# Nanobody binding to a Lachnospiraceae RelE/ParE family toxin

The target was a type II toxin-antitoxin system RelE/ParE family toxin from Lachnospiraceae.

Target sequence: MNYKIVYSPVAVADMGQAWDEIYEASVDFDIADNYIADLRAKLKTVSKCPKTGERLYYEGIFTGIYYVSHKKYSAFYRIRDGRIEVGRVLYNRSEHISIVIKSMDEE

Starting nanobody, numbered sequentially along the chain: QVQLVESGGALVQPGGSLRLSCAASGFTISEAHSRWYRQAPGKEREWVAGMGLSGSYTSYEDSVKGRFTISRDDARNTVYLQMNSLKPEDTAVYYCNVRYEGNYWGQGTQVTVSS

In silico complex, binder last:
């Protein structure tokens, strides 16, 4: 049974920005489309077994946030109530770890 | 279940205008990659126009640039193709395509440009 994938409004905006950044670098609609599609496909794959995603650690402690990556972008999610809740989609940078944790905090 | 329903195809004279609509259900259109394709009789389906995920970027096949405009209305969950200065060679079945969790197609809408 596949978990449903739900994107937060922030995650939707993040994917749009990622698409734009990839297009600006490549100047190719198909490269940008395929890049985001491949990231979404990795989310679909893990939705079958959501705990198989990469685990996000902060200072050696598991944050409860999982992620999948395609090339230079990662999609960060929590597992709740039979759903994968995607909270952020960000370029792979070390400074984004605190942003992910802060923005995906339950409050 | 994802559904796409195209509408707005008609018979028009050369130089006329049409607006095609693609109403989406089962998902949010802003989460998908929206494109228009067309297929003329006896030809392969060809890409016509595409819109980036955020809506900030659009691209068009050379033969339609300056005549066709892709747009999206997120409140109505609908993608549009505004077609101006229509030519007989634009005659085709026009298909809406979205890439979301999979690759989804509408049933198509017939556009005929004939004097």
């Amino acid at each position: 049974m596949n978990y449903k994938i739900v994107y937060s409004p922030v995650a939707v905006a993040d994917m749009g920005q990622a698409w734009d950044e990839i297009y600006e670098a490549s100047v190719d609609f198909d490269i940008a489309d395929n890049y985001i599609a491949d990231l979404r496909a990795k989310l679909k794959t893990v939705s079958k077994c959501p705990k198989t995603g990469e685990r996000l650690y902060y200072e050696g402690i598991f944050t409860g946030i999982y992620y999948v990556s395609h090339k230079k972008y990662s999609a960060f999610y929590r597992i709740r109530d039979g759903r994968i809740e995607v909270g952020r989609v960000l370029y792979n940078r070390s400074e984004h770890i605190s942003i992910v944790i802060k923005s995906m905090d339950e409050e | 279940q994802v559904q796409l329903v195209e509408s707005g195809g008609a018979l028009v004279q050369p130089g006329g205008s049409l607006r095609l609509s693609c109403a989406a259900s089962g998902f949010t259109i802003s989460e998908a990659h929206s494109r228009w394709y067309r297929q003329a009789p006896g030809k392969e389906r060809e890409w016509v126009a595409g819109m980036g995920l955020s809506g900030s970027y659009t691209s068009y096949e050379d033969s339609v640039k300056g005549r066709f405009t892709i747009s999206r209305d997120d409140a109505r969950n609908t993608v549009y193709l505004q077609m101006n200065s229509l030519k007989p060679e634009d005659t085709a079945v026009y298909y809406c395509n979205v890439r979301y969790e999979g690759n989804y197609w509408g049933q198509g809408t017939q556009v005929t440009v004939s004097s």

All structures and binding outcomes here were predicted from models of the complex, not measured.

## The CDR2 and CDR3 loops

The first design combined Y57K in CDR2 with Y100Q in CDR3 and was predicted to diminish binding. Neither it nor the starting nanobody had a reliable docking position, so no contacts could explain the difference. The starting sequence remained the template.

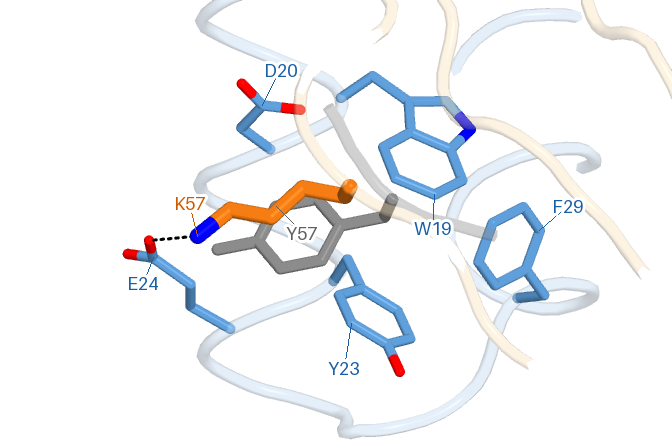
Y57K near target W19, D20, Y23, E24 and F29, with the old side chain gray, the new one orange and the target's residues blue. Throughout, dashed lines are the polar contacts of just the one model drawn; the discussion ignores those that don't recur across predictions.

L53A, in CDR2, was predicted to be deleterious. The binder's placement was again uncertain, leaving the cost of the shorter side chain unexplained, and L53 was kept.

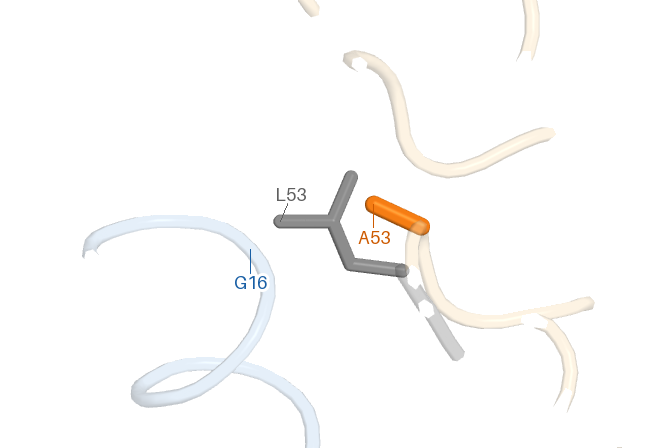
L53A near target G16, with the old binder laid onto the new pose.

Together, S56R in CDR2 and E101L in CDR3 were predicted to stabilize the complex greatly. A well-defined pose emerged, with R56 forming a salt bridge to target D20 and L101 grazing target R40 and K44. Both substitutions made the binder more positive, which may have suited the acidic target helix bearing D20 and E24, though their effects were not separated. This design became the template.

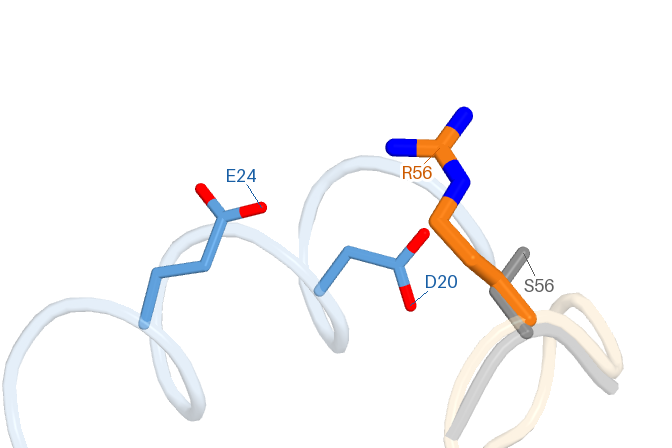
S56R beside target D20 and E24.

The CDR3 pair R99K and Y100F was predicted to destabilize the complex. R99 had hydrogen-bonded to target N34, whereas K99 only brushed target D33 and N34. F100 lay against target R40 as the tyrosine had, while binder E31 lost its packing on target Y7. The missing hydrogen bond was a plausible cause, but neither substitution was tested alone. Both were dropped.

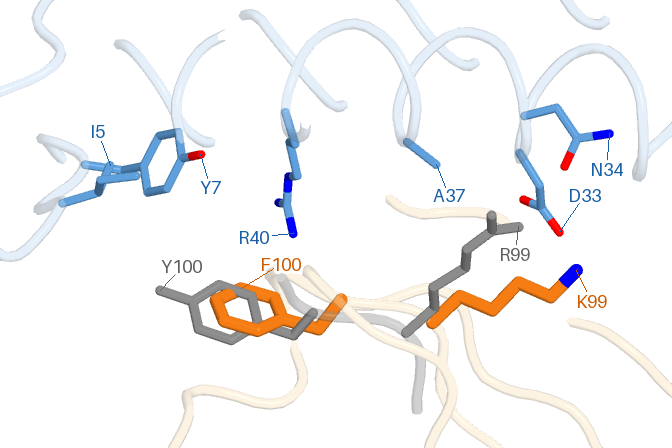
R99K and Y100F with target I5, Y7, D33, N34, A37 and R40.

L53R was predicted to diminish binding sharply. In the template, L53 nestled against target M15, W19 and I36, and with arginine there the binder could no longer be placed reliably. This hydrophobic patch probably needed a sizeable nonpolar partner, which would also fit the earlier alanine result. The leucine stayed.

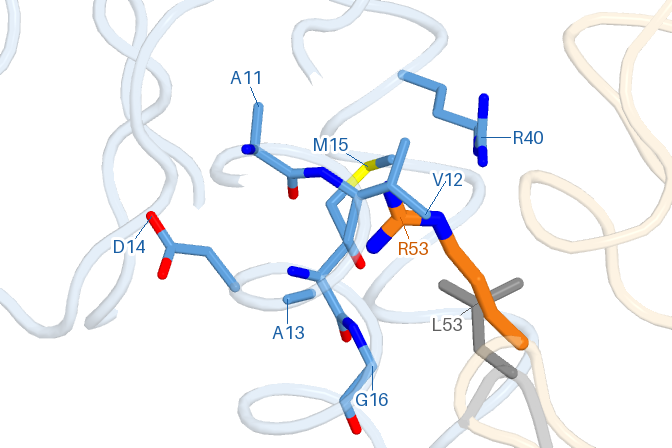
L53R near target V12, M15, G16 and R40, with the variant laid onto the earlier design's pose.

## CDR1 beside target Y7 and V12

The prediction for E31G was deleterious. Glycine preserved the backbone hydrogen bond to target R40 but gave up the glutamate's packing against target Y7 and V12. Lost contact and a more flexible loop may both have contributed, and the template was unchanged.

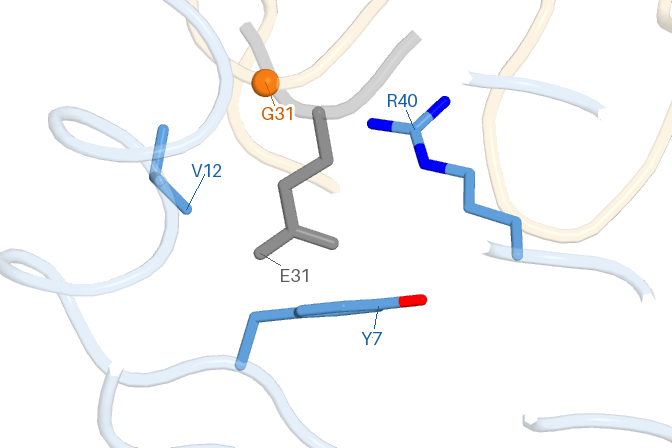
E31G with target Y7, V12 and R40.

S30E was predicted to be neutral and was not adopted. Serine and glutamate alike only skimmed target V12. Binder E31 also lost its packing on target Y7, suggesting that this contact alone was not decisive.

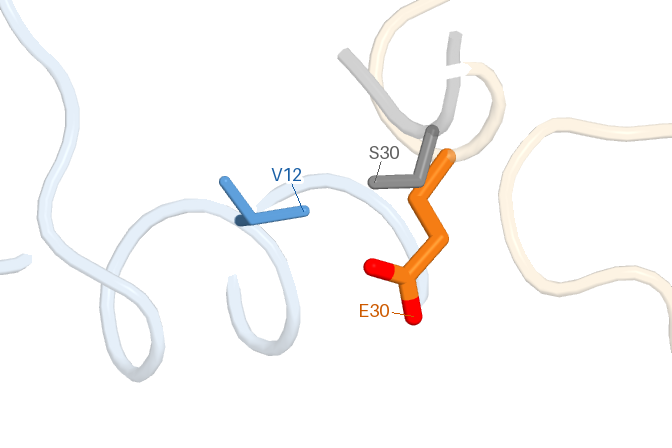
S30E beside target V12.

## CDR2 along the target helices

G50K was predicted to boost binding. Glycine had scarcely reached target F29, whereas lysine packed against it. The long aliphatic stem probably filled space beside the ring while bringing a positive charge toward an acidic surface. K50 joined the template.

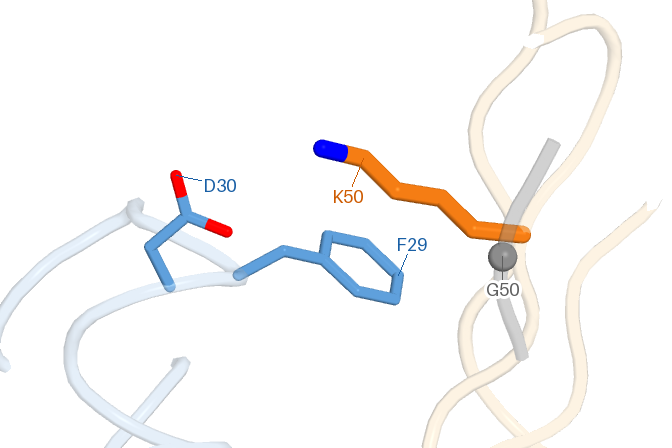
G50K with target F29 and D30.

S54N was predicted to destabilize the complex. Like serine, asparagine sat against target G16 and hydrogen-bonded to target D20. It added a hydrogen bond to the G16 backbone, and binder K50 gained a salt bridge with target D30. These gains did not account for the outcome, and S54 was retained.

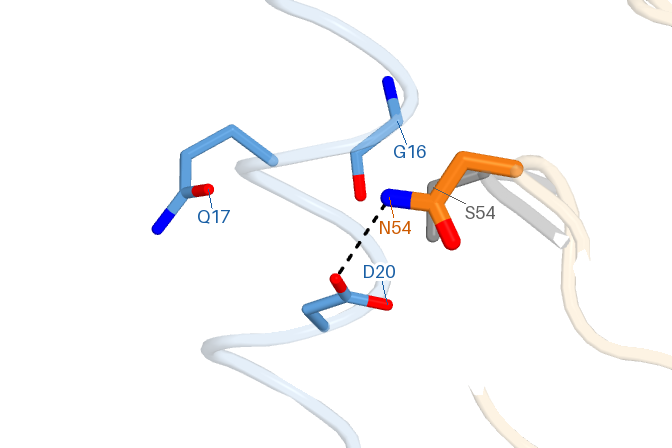
S54N with target G16, Q17 and D20.

## CDR1 and the neighboring loops

A design carrying S30T and E31D was predicted to diminish binding. T30 touched target V12 as lightly as serine had. D31 kept the backbone hydrogen bond to target R40 but no longer packed on target Y7. Taken with E31G, this suggested that glutamate's length was useful, although S30T could have played a part. Neither was carried forward.

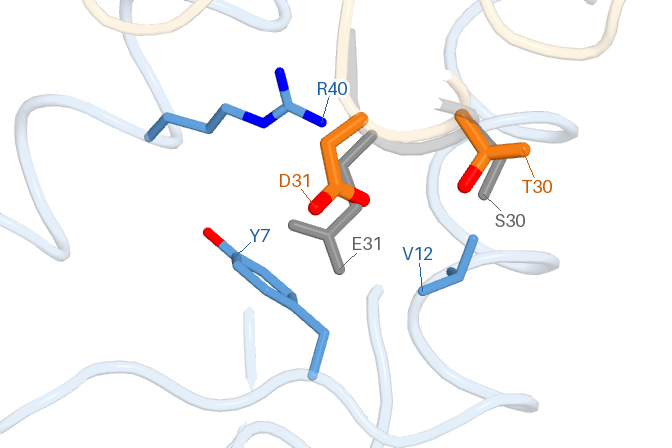
S30T and E31D with target Y7, V12 and R40.

Combining A32T in CDR1 with Y57P was predicted to be strongly deleterious. A32 had made only glancing contact with target R40, but Y57 had packed against target W19, D20, Y23 and E24 and hydrogen-bonded to E24. The new design had no dependable pose. Replacing so well-connected a ring with a backbone-constraining proline was the likelier cause, though unproven, and the pair was discarded.

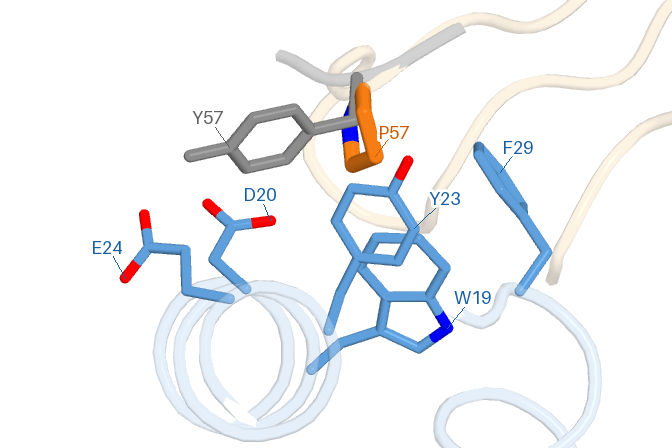
Y57P with target W19, D20, Y23, E24 and F29, with the variant laid onto the earlier design's pose.

H33F in CDR1, paired with L101P, was predicted to be beneficial. Phenylalanine kept the histidine's packing on target D33 and I36 but gave up its hydrogen bond to D33. In CDR3, P101 made no lasting contact where leucine had brushed target R40, and Y100 lost its packing on R40. A more hydrophobic ring may have suited I36, or proline may have steadied the loop. Both substitutions entered the template, their separate contributions unknown.

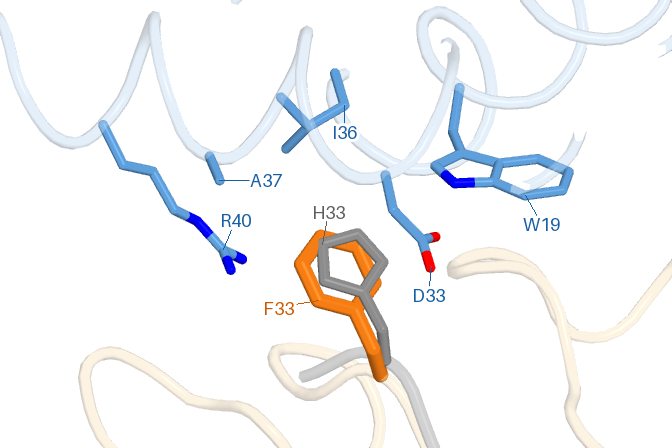
H33F with target W19, D33, I36, A37 and R40.

## The surfaces around target V12 and F29

S30K with K50R was predicted to leave binding essentially unchanged. K30 packed against target V12 more fully than serine. R50 kept both the lysine's contact with target F29 and its salt bridge to target D30, and added another to target D33. The extra contacts brought no net gain, so the template stood.

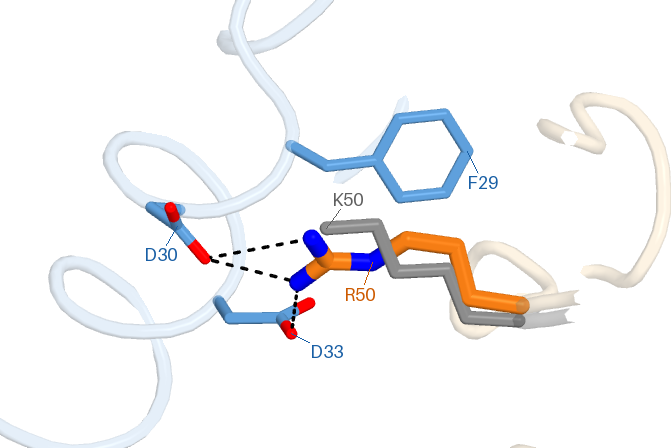
K50R with target F29, D30 and D33.

K50L and S59P, both in CDR2, were predicted to destabilize the complex severely. K50 and S59 had both rested on target F29, with K50 also pairing with target D30, and the new design had no well-defined placement. Leucine could not supply the charge, and proline may have distorted the backbone. Either could have been responsible, and neither was kept.

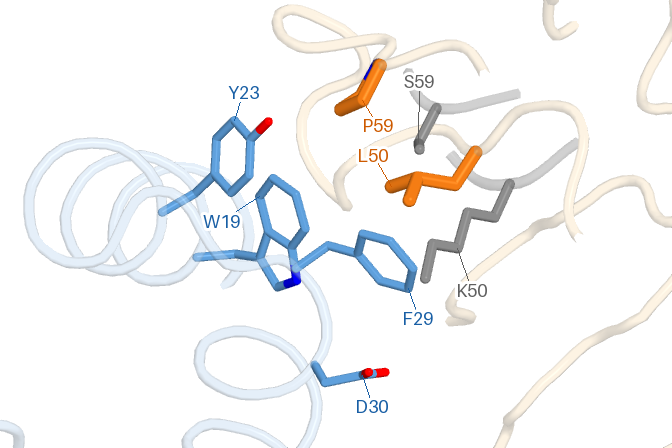
K50L and S59P with target W19, Y23, F29 and D30.

For S30P, the predicted effect was neutral. Proline made the same marginal contact with target V12 as serine, consistent with a tolerant position at the edge of the interface. The template kept S30.

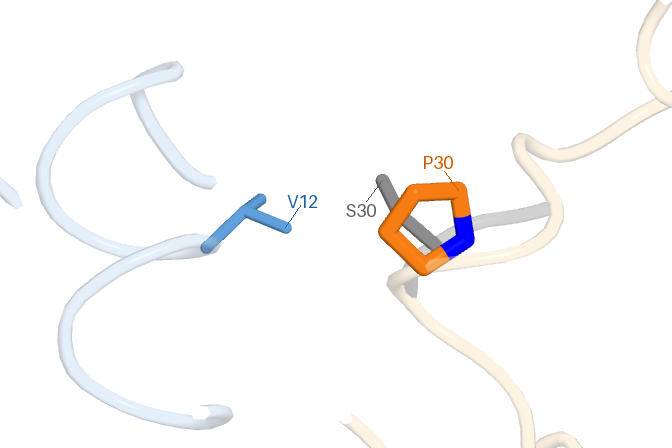
S30P beside target V12.

## CDR1 beside target D33 and I36

F33Y was predicted to diminish binding. Tyrosine retained the packing on target D33 and I36 and added hydrogen bonds to the backbone of target D33 and A37. The contacts did not explain the loss, although burying a hydroxyl may have cost more than those bonds repaid. F33 remained.

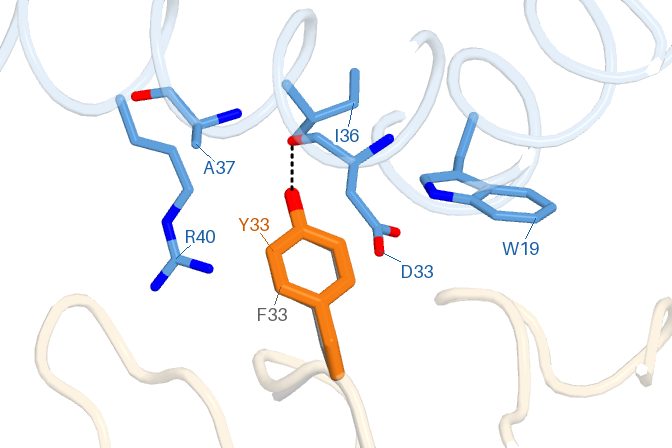
F33Y with target W19, D33, I36, A37 and R40.

## The whole interface

The best design carried H33F, G50K, S56R and E101P, the last by way of leucine. It had a confidently modeled interface and was predicted to bind far better than the starting nanobody.

Final sequence: QVQLVESGGALVQPGGSLRLSCAASGFTISEAFSRWYRQAPGKEREWVAKMGLSGRYTSYEDSVKGRFTISRDDARNTVYLQMNSLKPEDTAVYYCNVRYPGNYWGQGTQVTVSS

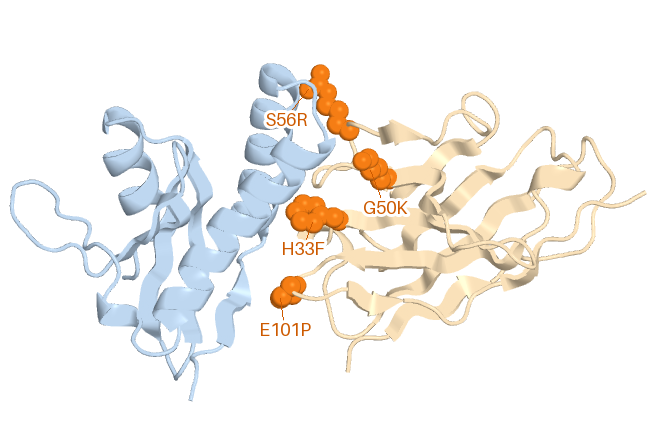
The final complex, with the target pale blue, the binder pale orange and side chains that differ from the start as orange spheres.

## What the target wants from a binder

The predictions favored nonpolar and aromatic side chains against the target's helices. Binder L53 covered target M15, G16 and W19, F33 lay on target D33 and I36, and Y57 spanned target W19, D20, Y23, E24 and F29.

Around these, they favored positive charges facing the target's acidic residues. In the final model, binder K50 paired with target D30 while packing on F29, R35 paired with D33, and R56 paired with E24 rather than its earlier partner, D20. The favored supporting residues were S54 for hydrogen bonding to target D20, R99 for target N34, S59 against target F29, and E31 against target Y7, V12 and R40. Binder position 30 appeared tolerant, and position 101 needed no steady target contact.

The predictions argued against alanine or arginine at binder position 53, shorter side chains at 31, asparagine at 54 and tyrosine at 33. Proline at 57 or 59 was also suspect, though each was tried only alongside another substitution. Additional hydrogen bonds or salt bridges did not by themselves ensure better predicted binding.